Side-chain replacements in a minibinder against human glutaredoxin-3

Target, the glutaredoxin domain of human glutaredoxin-3: ERLKVLTNKASVMLFMKGNKQEAKCGFSKQILEILNSTGVEYETFDILEDEEVRQGLKAYSNWPTYPQLYVKGELVGGLDIVKELKENGELLPILRGEN

Starting binder: MKEELKKLLEIVSEKRKIVFKILAILDELDDILYEKGENEELKIVYKLRKIFDKIFRKYMKMEKIIEKLIQ

Co-folded model of the target and the binder:
């Protein structure tokens, strides 16, 4: 279905408020900064532009907030989890799909 | 024992669903306040979001633990 297609659109897929050039929330801005620091290629989807996706993805993932980071179509989490993974040294292996 | 664990799971699940709703409202307020540039209100929303994000994660973890015990 459409949500499964979108979450699998790229190996690393970020659903966020805004885009790579302009985050429109502090949480989305911080996760962009973290991802950019890794050098990993990723794609974004601006959920402010598509209310159906915004609301649908909350139900699809059982995750009520943005940003939402997906790797190989599976939810990794939002900013708090990504920060934790970075602090633990686990972020890059997960972004590469090595978990 | 399994009946008591099922009751506990139901209670924890209901609390997670309440926290889900709280977070969804905070998420809606986030972009509204961000657009307006209302820094003081946004700081409050960010504080609340951080608190409820942690609570939400704990309830999800508790649900998984209880589910494994039932199996």
């Amino acid at each position: 279905e459409r949500l499964k297609v979108l979450t699998n659109k790229a190996s690393v897929m970020l659903f966020m408020k805004g885009n790579k050039q302009e985050a429109k929330c502090g949480f989305s801005k911080q996760i962009l900064e973290i991802l950019n620091s890794t050098g990993v290629e990723y794609e974004t989807f601006d959920i402010l532009e598509d209310e159906e996706v915004r609301q649908g993805l909350k139900a699809y993932s059982n995750w009520p907030t943005y940003p939402q980071l997906y790797v190989k179509g599976e939810l990794v989490g939002g900013l708090d989890i990504v920060k934790e993974l970075k602090e633990n040294g686990e972020l890059l292996p997960i972004l590469r799909g090595e978990n | 024992m399994k009946e008591e664990l099922k009751k506990l799971l139901e209670i924890v699940s209901e609390k997670r669903k309440i926290v889900f709703k709280i977070l969804a409202i905070l998420d809606e307020l986030d972009d509204i306040l961000y657009e307006k540039g209302e820094n003081e209100e946004l700081k409050i929303v960010y504080k609340l979001r951080k608190i409820f994000d942690k609570i939400f994660r704990k309830y999800m973890k508790m649900e998984k633990i209880i589910e494994k015990l039932i199996q």

All structures and outcomes described here were predicted by computation, and none was measured experimentally.

1. The first step put histidine in place of binder Phe20 and threonine in place of Asp31. Phe20 had rested against target Lys58, Asn62, Trp63 and Pro64, while Asp31 had touched Leu48 and formed salt bridges with Lys17 and Arg54. The variant underperformed the starting binder in silico and was discarded. Thr31 hydrogen-bonded to both basic residues, but His20 reached only Pro64, so lost packing was a plausible cause.

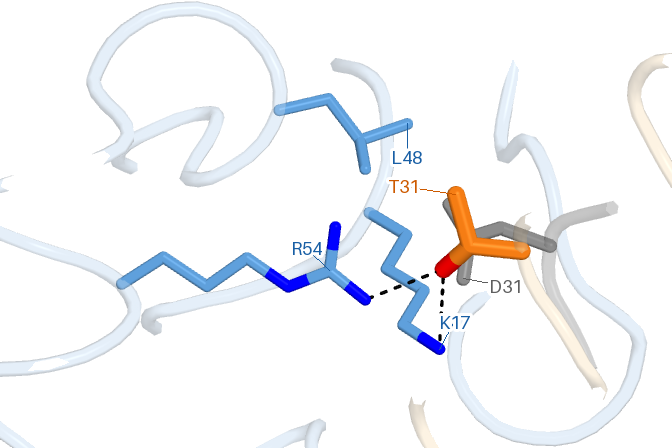
Threonine (orange) in place of binder Asp31 (gray), with target Lys17, Leu48 and Arg54 in blue. Only one of the repeated predictions is pictured each time, with dashes for its possible hydrogen bonds; the text counts only contacts that most of the models share.

2. Threonine in place of Asp31 was next combined with asparagine in place of Tyr46, which had contacted target Phe27 and hydrogen-bonded to the Gly26 backbone. This pair slightly outperformed the starting binder in silico and became the parent sequence. Thr31 exchanged the salt bridges to target Lys17 and Arg54 for hydrogen bonds, and Asn46 retained Phe27. New contacts from binder Tyr34 to the target Ala23 backbone and from binder Lys50 to Phe27 may have helped, though neither replacement could be credited alone.

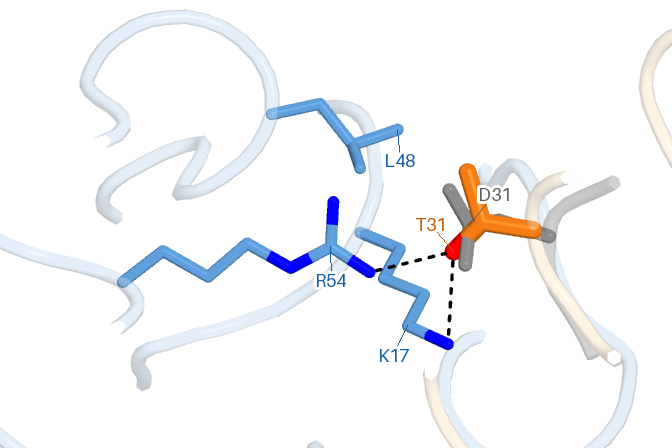
Threonine in place of Asp31, beside target Lys17, Leu48 and Arg54.

3. Methionine was tried in place of Arg49, which had lain against target Phe27 and Thr65 and hydrogen-bonded to Thr65 and the Tyr66 backbone. The result outperformed the parent sequence in silico and was carried forward. Met49 kept the packing without those bonds, and binder Asp27 regained a backbone hydrogen bond with target Arg54. A flexible, nonpolar side chain probably suited this site better than a charge that is costly to bury.

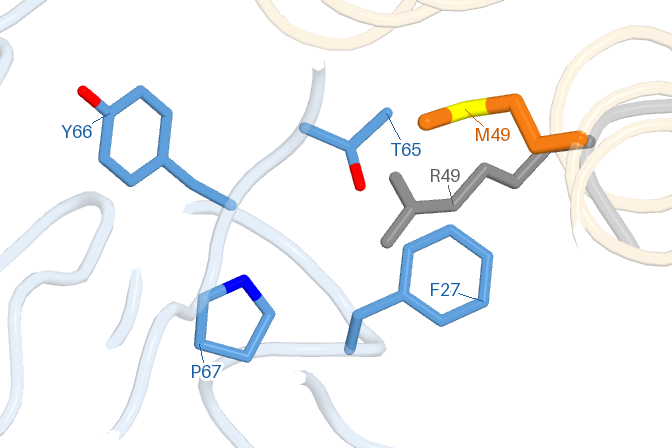
Methionine in place of Arg49, with target Phe27, Thr65, Tyr66 and Pro67.

4. Glutamine went in place of Arg16, which had only grazed target Asn62. Computed performance was essentially unchanged, and the parent sequence stayed. Gln16 was just as peripheral, suggesting that neither side chain contributed much.

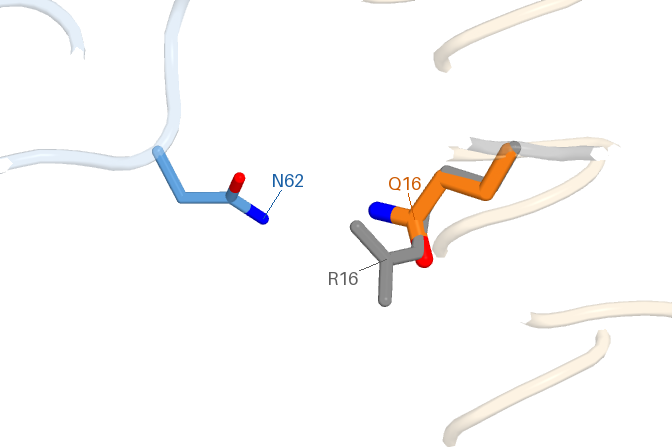
Glutamine in place of Arg16, near target Asn62.

5. This step put methionine in place of both Phe20, which had covered target Lys58 and the Asn62–Pro64 loop, and Lys50, which had touched target Phe27. In silico the double replacement underperformed, and it was dropped. Met50 extended to target Leu79 and Asp80, but Met20 held only Pro64. Losing the broad aromatic face may have outweighed the added contacts.

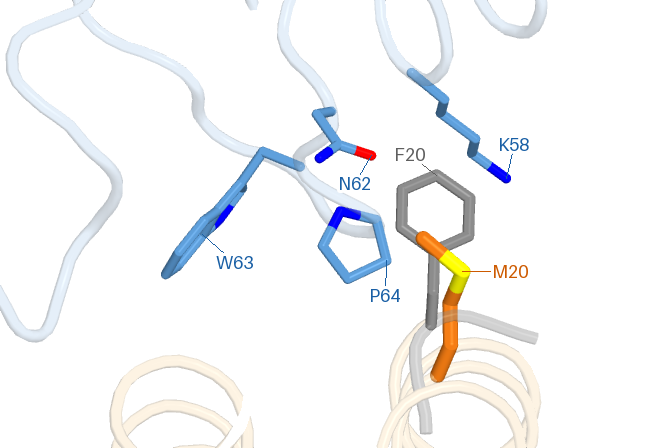
Methionine in place of Phe20, with target Lys58, Asn62, Trp63 and Pro64.

6. Glutamine was tested in place of Asp30, a salt-bridge partner of target Lys17. It roughly matched the parent sequence in silico and was not adopted. Gln30 hydrogen-bonded to Lys17 and touched target Cys25, perhaps offsetting the loss of that bridge and of the bonds between binder Asp27 and target Arg54.

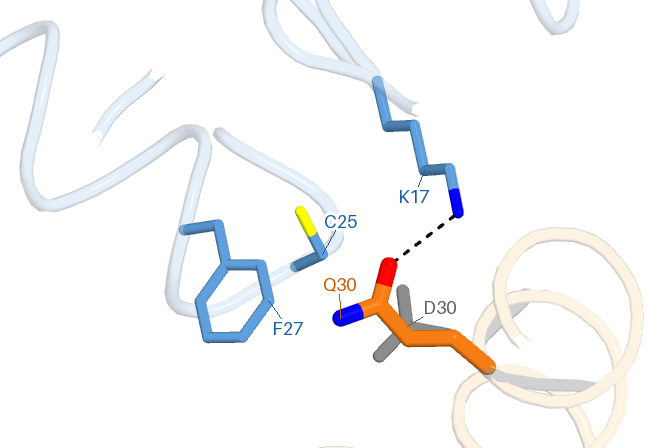
Glutamine in place of Asp30, with target Lys17, Cys25 and Phe27.

7. Tryptophan in place of Glu28 accompanied asparagine in place of Asp53. Glu28, though near target Glu51, had formed salt bridges with Arg54 and Lys58 and a hydrogen bond with Gln55; Asp53 had faced the like charge of target Asp80. The parent sequence outperformed this variant in silico and was retained. Both new residues made only marginal contact. Losing the polar network of Glu28, or accommodating a bulky ring, probably cost more than was gained from a new salt bridge between binder Arg57 and Asp80.

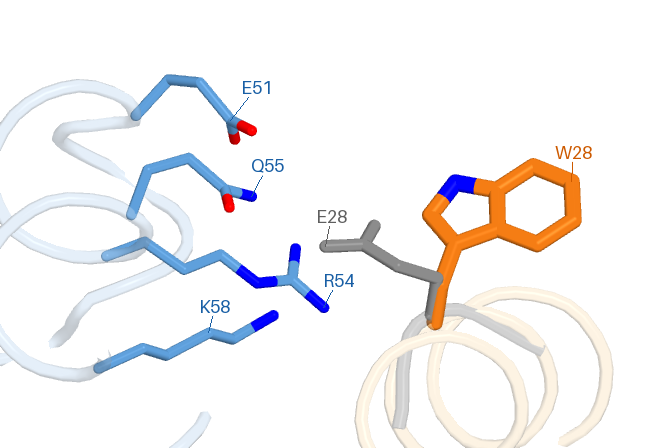
Tryptophan in place of Glu28, with target Glu51, Arg54, Gln55 and Lys58.

8. Aspartate went in place of Tyr34 and isoleucine in place of Asn46. Tyr34 had bonded to the target Ala23 backbone and leaned on Lys24 and Cys25, while Asn46 had met target Phe27. The design underperformed by a wide margin in silico and was set aside. Ile46 preserved the Phe27 contact, whereas Asp34 scarcely reached Lys24, making the missing tyrosine the likelier cause.

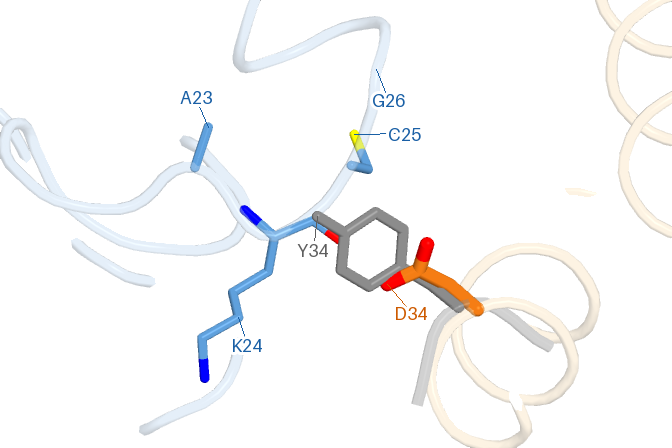
Aspartate in place of Tyr34, with target Ala23, Lys24, Cys25 and Gly26.

9. Asparagine in place of Tyr34, at the same target loop, was paired with glutamate in place of Lys50, a neighbor of target Phe27. The pair underperformed in silico, leaving the parent sequence unchanged. Glu50 still met Phe27, but Asn34 touched only Cys25, again suggesting that a short side chain could not span this loop.

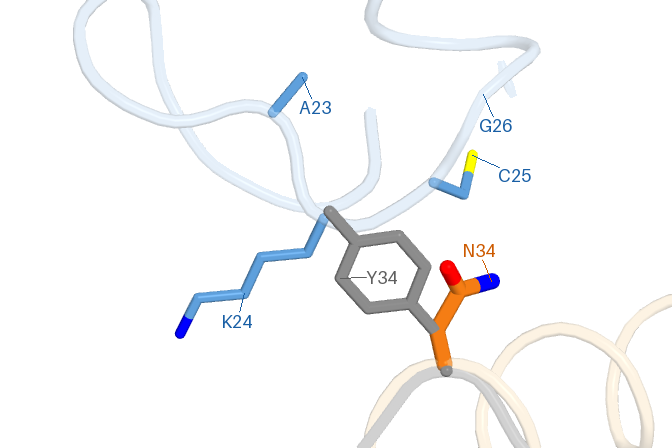
Asparagine in place of Tyr34, with target Ala23, Lys24, Cys25 and Gly26.

10. The next variant carried threonine in place of Leu23, which had sat against target Pro64 and Thr65, and aspartate in place of Glu28, the partner of target Arg54, Gln55 and Lys58. It underperformed the parent sequence in silico and was not kept. Thr23 retained its neighbors and Asp28 its salt bridges, but the Gln55 bond disappeared, as did the bridges from binder Asp27 to Arg54 and Lys58. The shorter side chains may have loosened the fit.

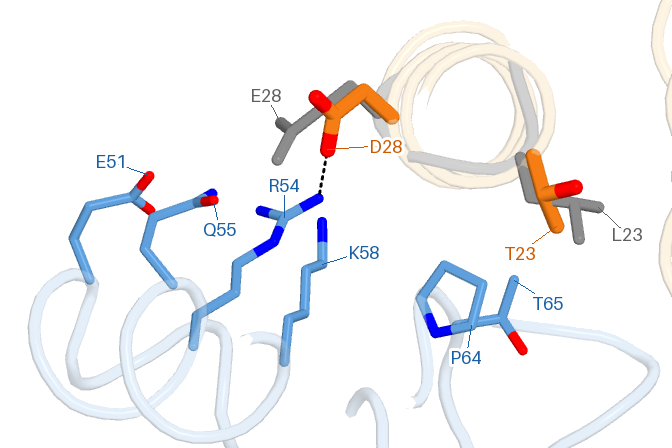
Aspartate in place of Glu28 and threonine in place of Leu23, with target Glu51, Arg54, Gln55, Lys58, Pro64 and Thr65.

11. Tyrosine was put in place of Arg16, at the edge of target Asn62, and leucine in place of Phe20, over target Lys58 and the Asn62–Pro64 loop. In silico this combination underperformed severely, and it was discarded. Tyr16 remained peripheral and Leu20 reached only Pro64, suggesting that hydrophobicity alone could not substitute for the ring's coverage.

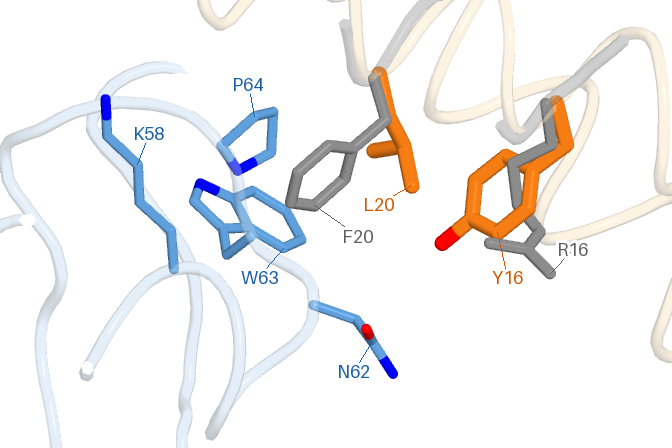
Leucine in place of Phe20 and tyrosine in place of Arg16, with target Lys58, Asn62, Trp63 and Pro64.

12. Histidine in place of Phe20, on that same patch, was then examined alone. The single replacement underperformed in silico and was dropped. His20 kept target Asn62 and Pro64 but lost Lys58 and Trp63, so the smaller, more polar ring apparently covered too little of the surface.

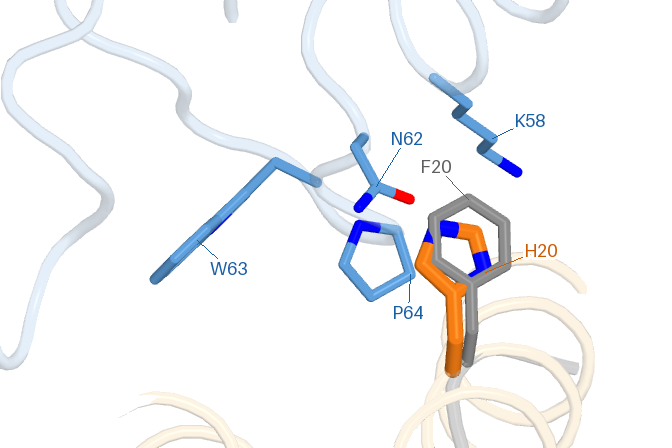
Histidine in place of Phe20, with target Lys58, Asn62, Trp63 and Pro64.

13. Phenylalanine went in place of Asn46, beside target Phe27, and valine in place of Phe56, which had rested on target Trp63 and Pro64. The parent sequence far outperformed this variant in silico and stayed. Phe46 added target Leu79 and Lys83, but Val56 lost Pro64, binder Phe20 lost target Lys58 and Trp63, and binder Leu23 lost target Thr65. Either replacement could have shifted the binder on this surface.

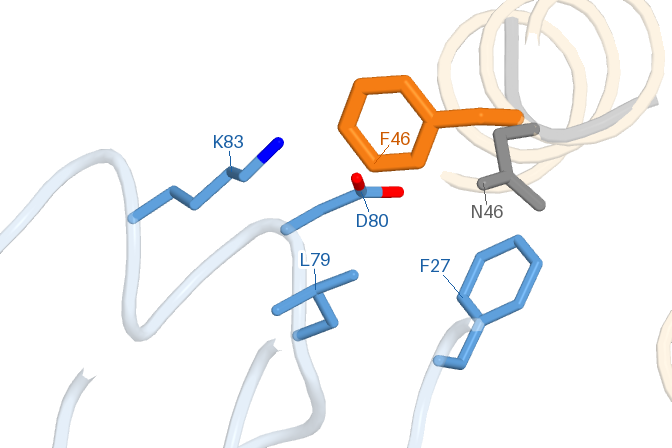
Phenylalanine in place of Asn46, with the old binder overlaid on the new pose, near target Phe27, Leu79, Asp80 and Lys83.

14. Glutamine was tried in place of Glu28, which had engaged target Arg54, Gln55 and Lys58. The two sequences performed about equally in silico, so Glu28 remained. Gln28 made only a hydrogen bond to Arg54, but relief of repulsion from target Glu51 may have balanced the lost bonds.

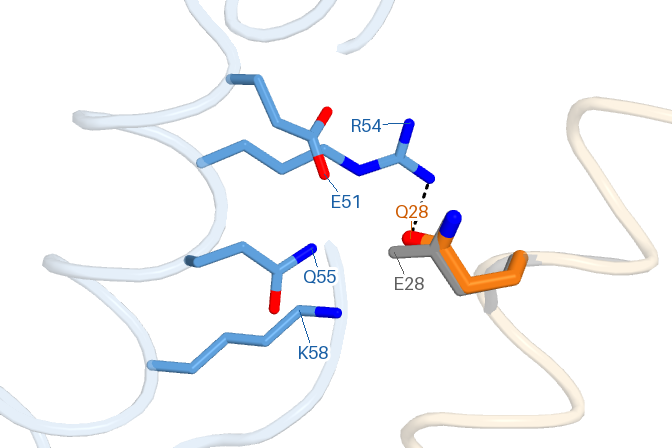
Glutamine in place of Glu28, with target Glu51, Arg54, Gln55 and Lys58.

15. Glutamine in place of Asp30, the partner of target Lys17, was combined with threonine in place of Asp53, which had lain near target Asp80. The variant narrowly outperformed the parent sequence in silico, and both replacements were carried forward. Gln30 again met Lys17 and Cys25, Thr53 made little contact, and binder Arg57 gained a salt bridge to Asp80, although binder Asp27 lost its links to target Arg54 and Lys58. Because Gln30 alone had been neutral, removing the negative charge near Asp80 was the likelier benefit, one that Trp28 may have masked in step 7.

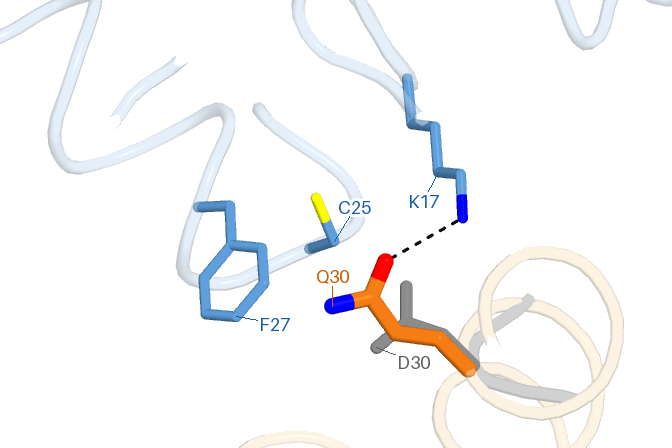
Glutamine in place of Asp30, beside target Lys17, Cys25 and Phe27.

16. Histidine in place of Phe20, on the target Lys58 and Asn62–Pro64 patch, was joined by serine in place of Ala24, which had only brushed Lys58 and Pro64. The result was on a par with the parent sequence in silico and was not adopted. His20 packed against Lys58, Asn62 and Pro64, both new residues hydrogen-bonded to Lys58, and binder Asp27 recovered its salt bridges to target Arg54 and Lys58. These polar contacts may have compensated for the missing phenylalanine.

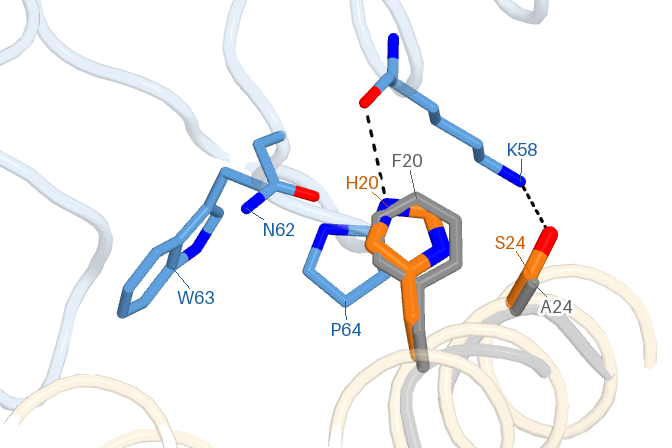
Histidine in place of Phe20 and serine in place of Ala24, with target Lys58, Asn62, Trp63 and Pro64.

17. Aspartate in place of Tyr34 was paired with histidine in place of Arg57. Tyr34 had held the target Ala23–Cys25 loop, while Arg57 had touched target Trp63 and Ile81 and formed salt bridges with Asp80 and Glu84. The variant underperformed heavily in silico and was discarded. Asp34 hardly met the loop, and His57 kept the packing but neither bridge; both losses may have contributed.

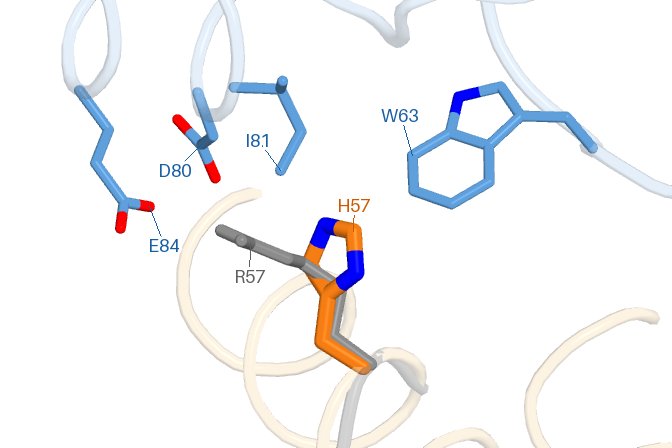
Histidine in place of Arg57, with target Trp63, Asp80, Ile81 and Glu84.

The best design came from step 15. It carried Gln30, Thr31, Asn46, Met49 and Thr53, had a confidently predicted interface, and far outperformed the starting binder in silico.

Final binder: MKEELKKLLEIVSEKRKIVFKILAILDELQTILYEKGENEELKIVNKLMKIFTKIFRKYMKMEKIIEKLIQ

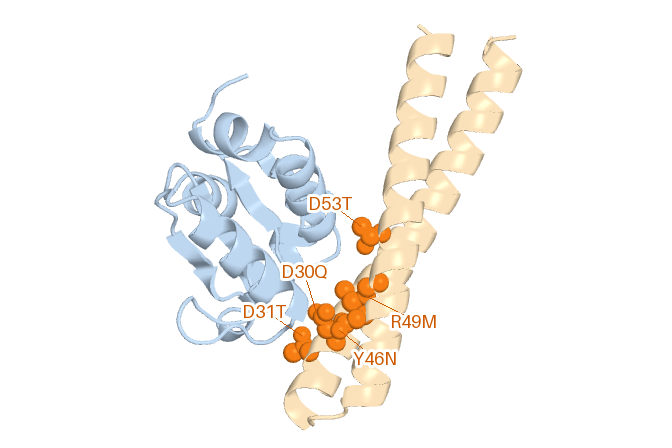
The final complex, with the target in pale blue, the binder in pale orange and side chains differing from the start as orange spheres.

The predictions favored aromatic and aliphatic packing over the target's Asn62–Thr65 loop, supplied by binder Phe20, Leu23 and Phe56, together with Tyr34 on the target's Ala23–Cys25 loop and nonpolar Met49 against target Phe27 and Thr65. Among these binder positions, only 20 and 49 were tested by single replacements. The target's basic Lys17, Arg54 and Lys58 were met by acidic Asp27 and Glu28 and polar Gln30 and Thr31, with neutral hydrogen-bonding side chains tolerated at 28, 30 and 31. Opposite target Asp80 and Glu84, the predictions favored arginine at binder position 57 and an uncharged residue at 53. They disfavored designs with short side chains at 34 or 56, tryptophan at 28, shortening of both 23 and 28, or loss of Phe20 without compensating polar contacts.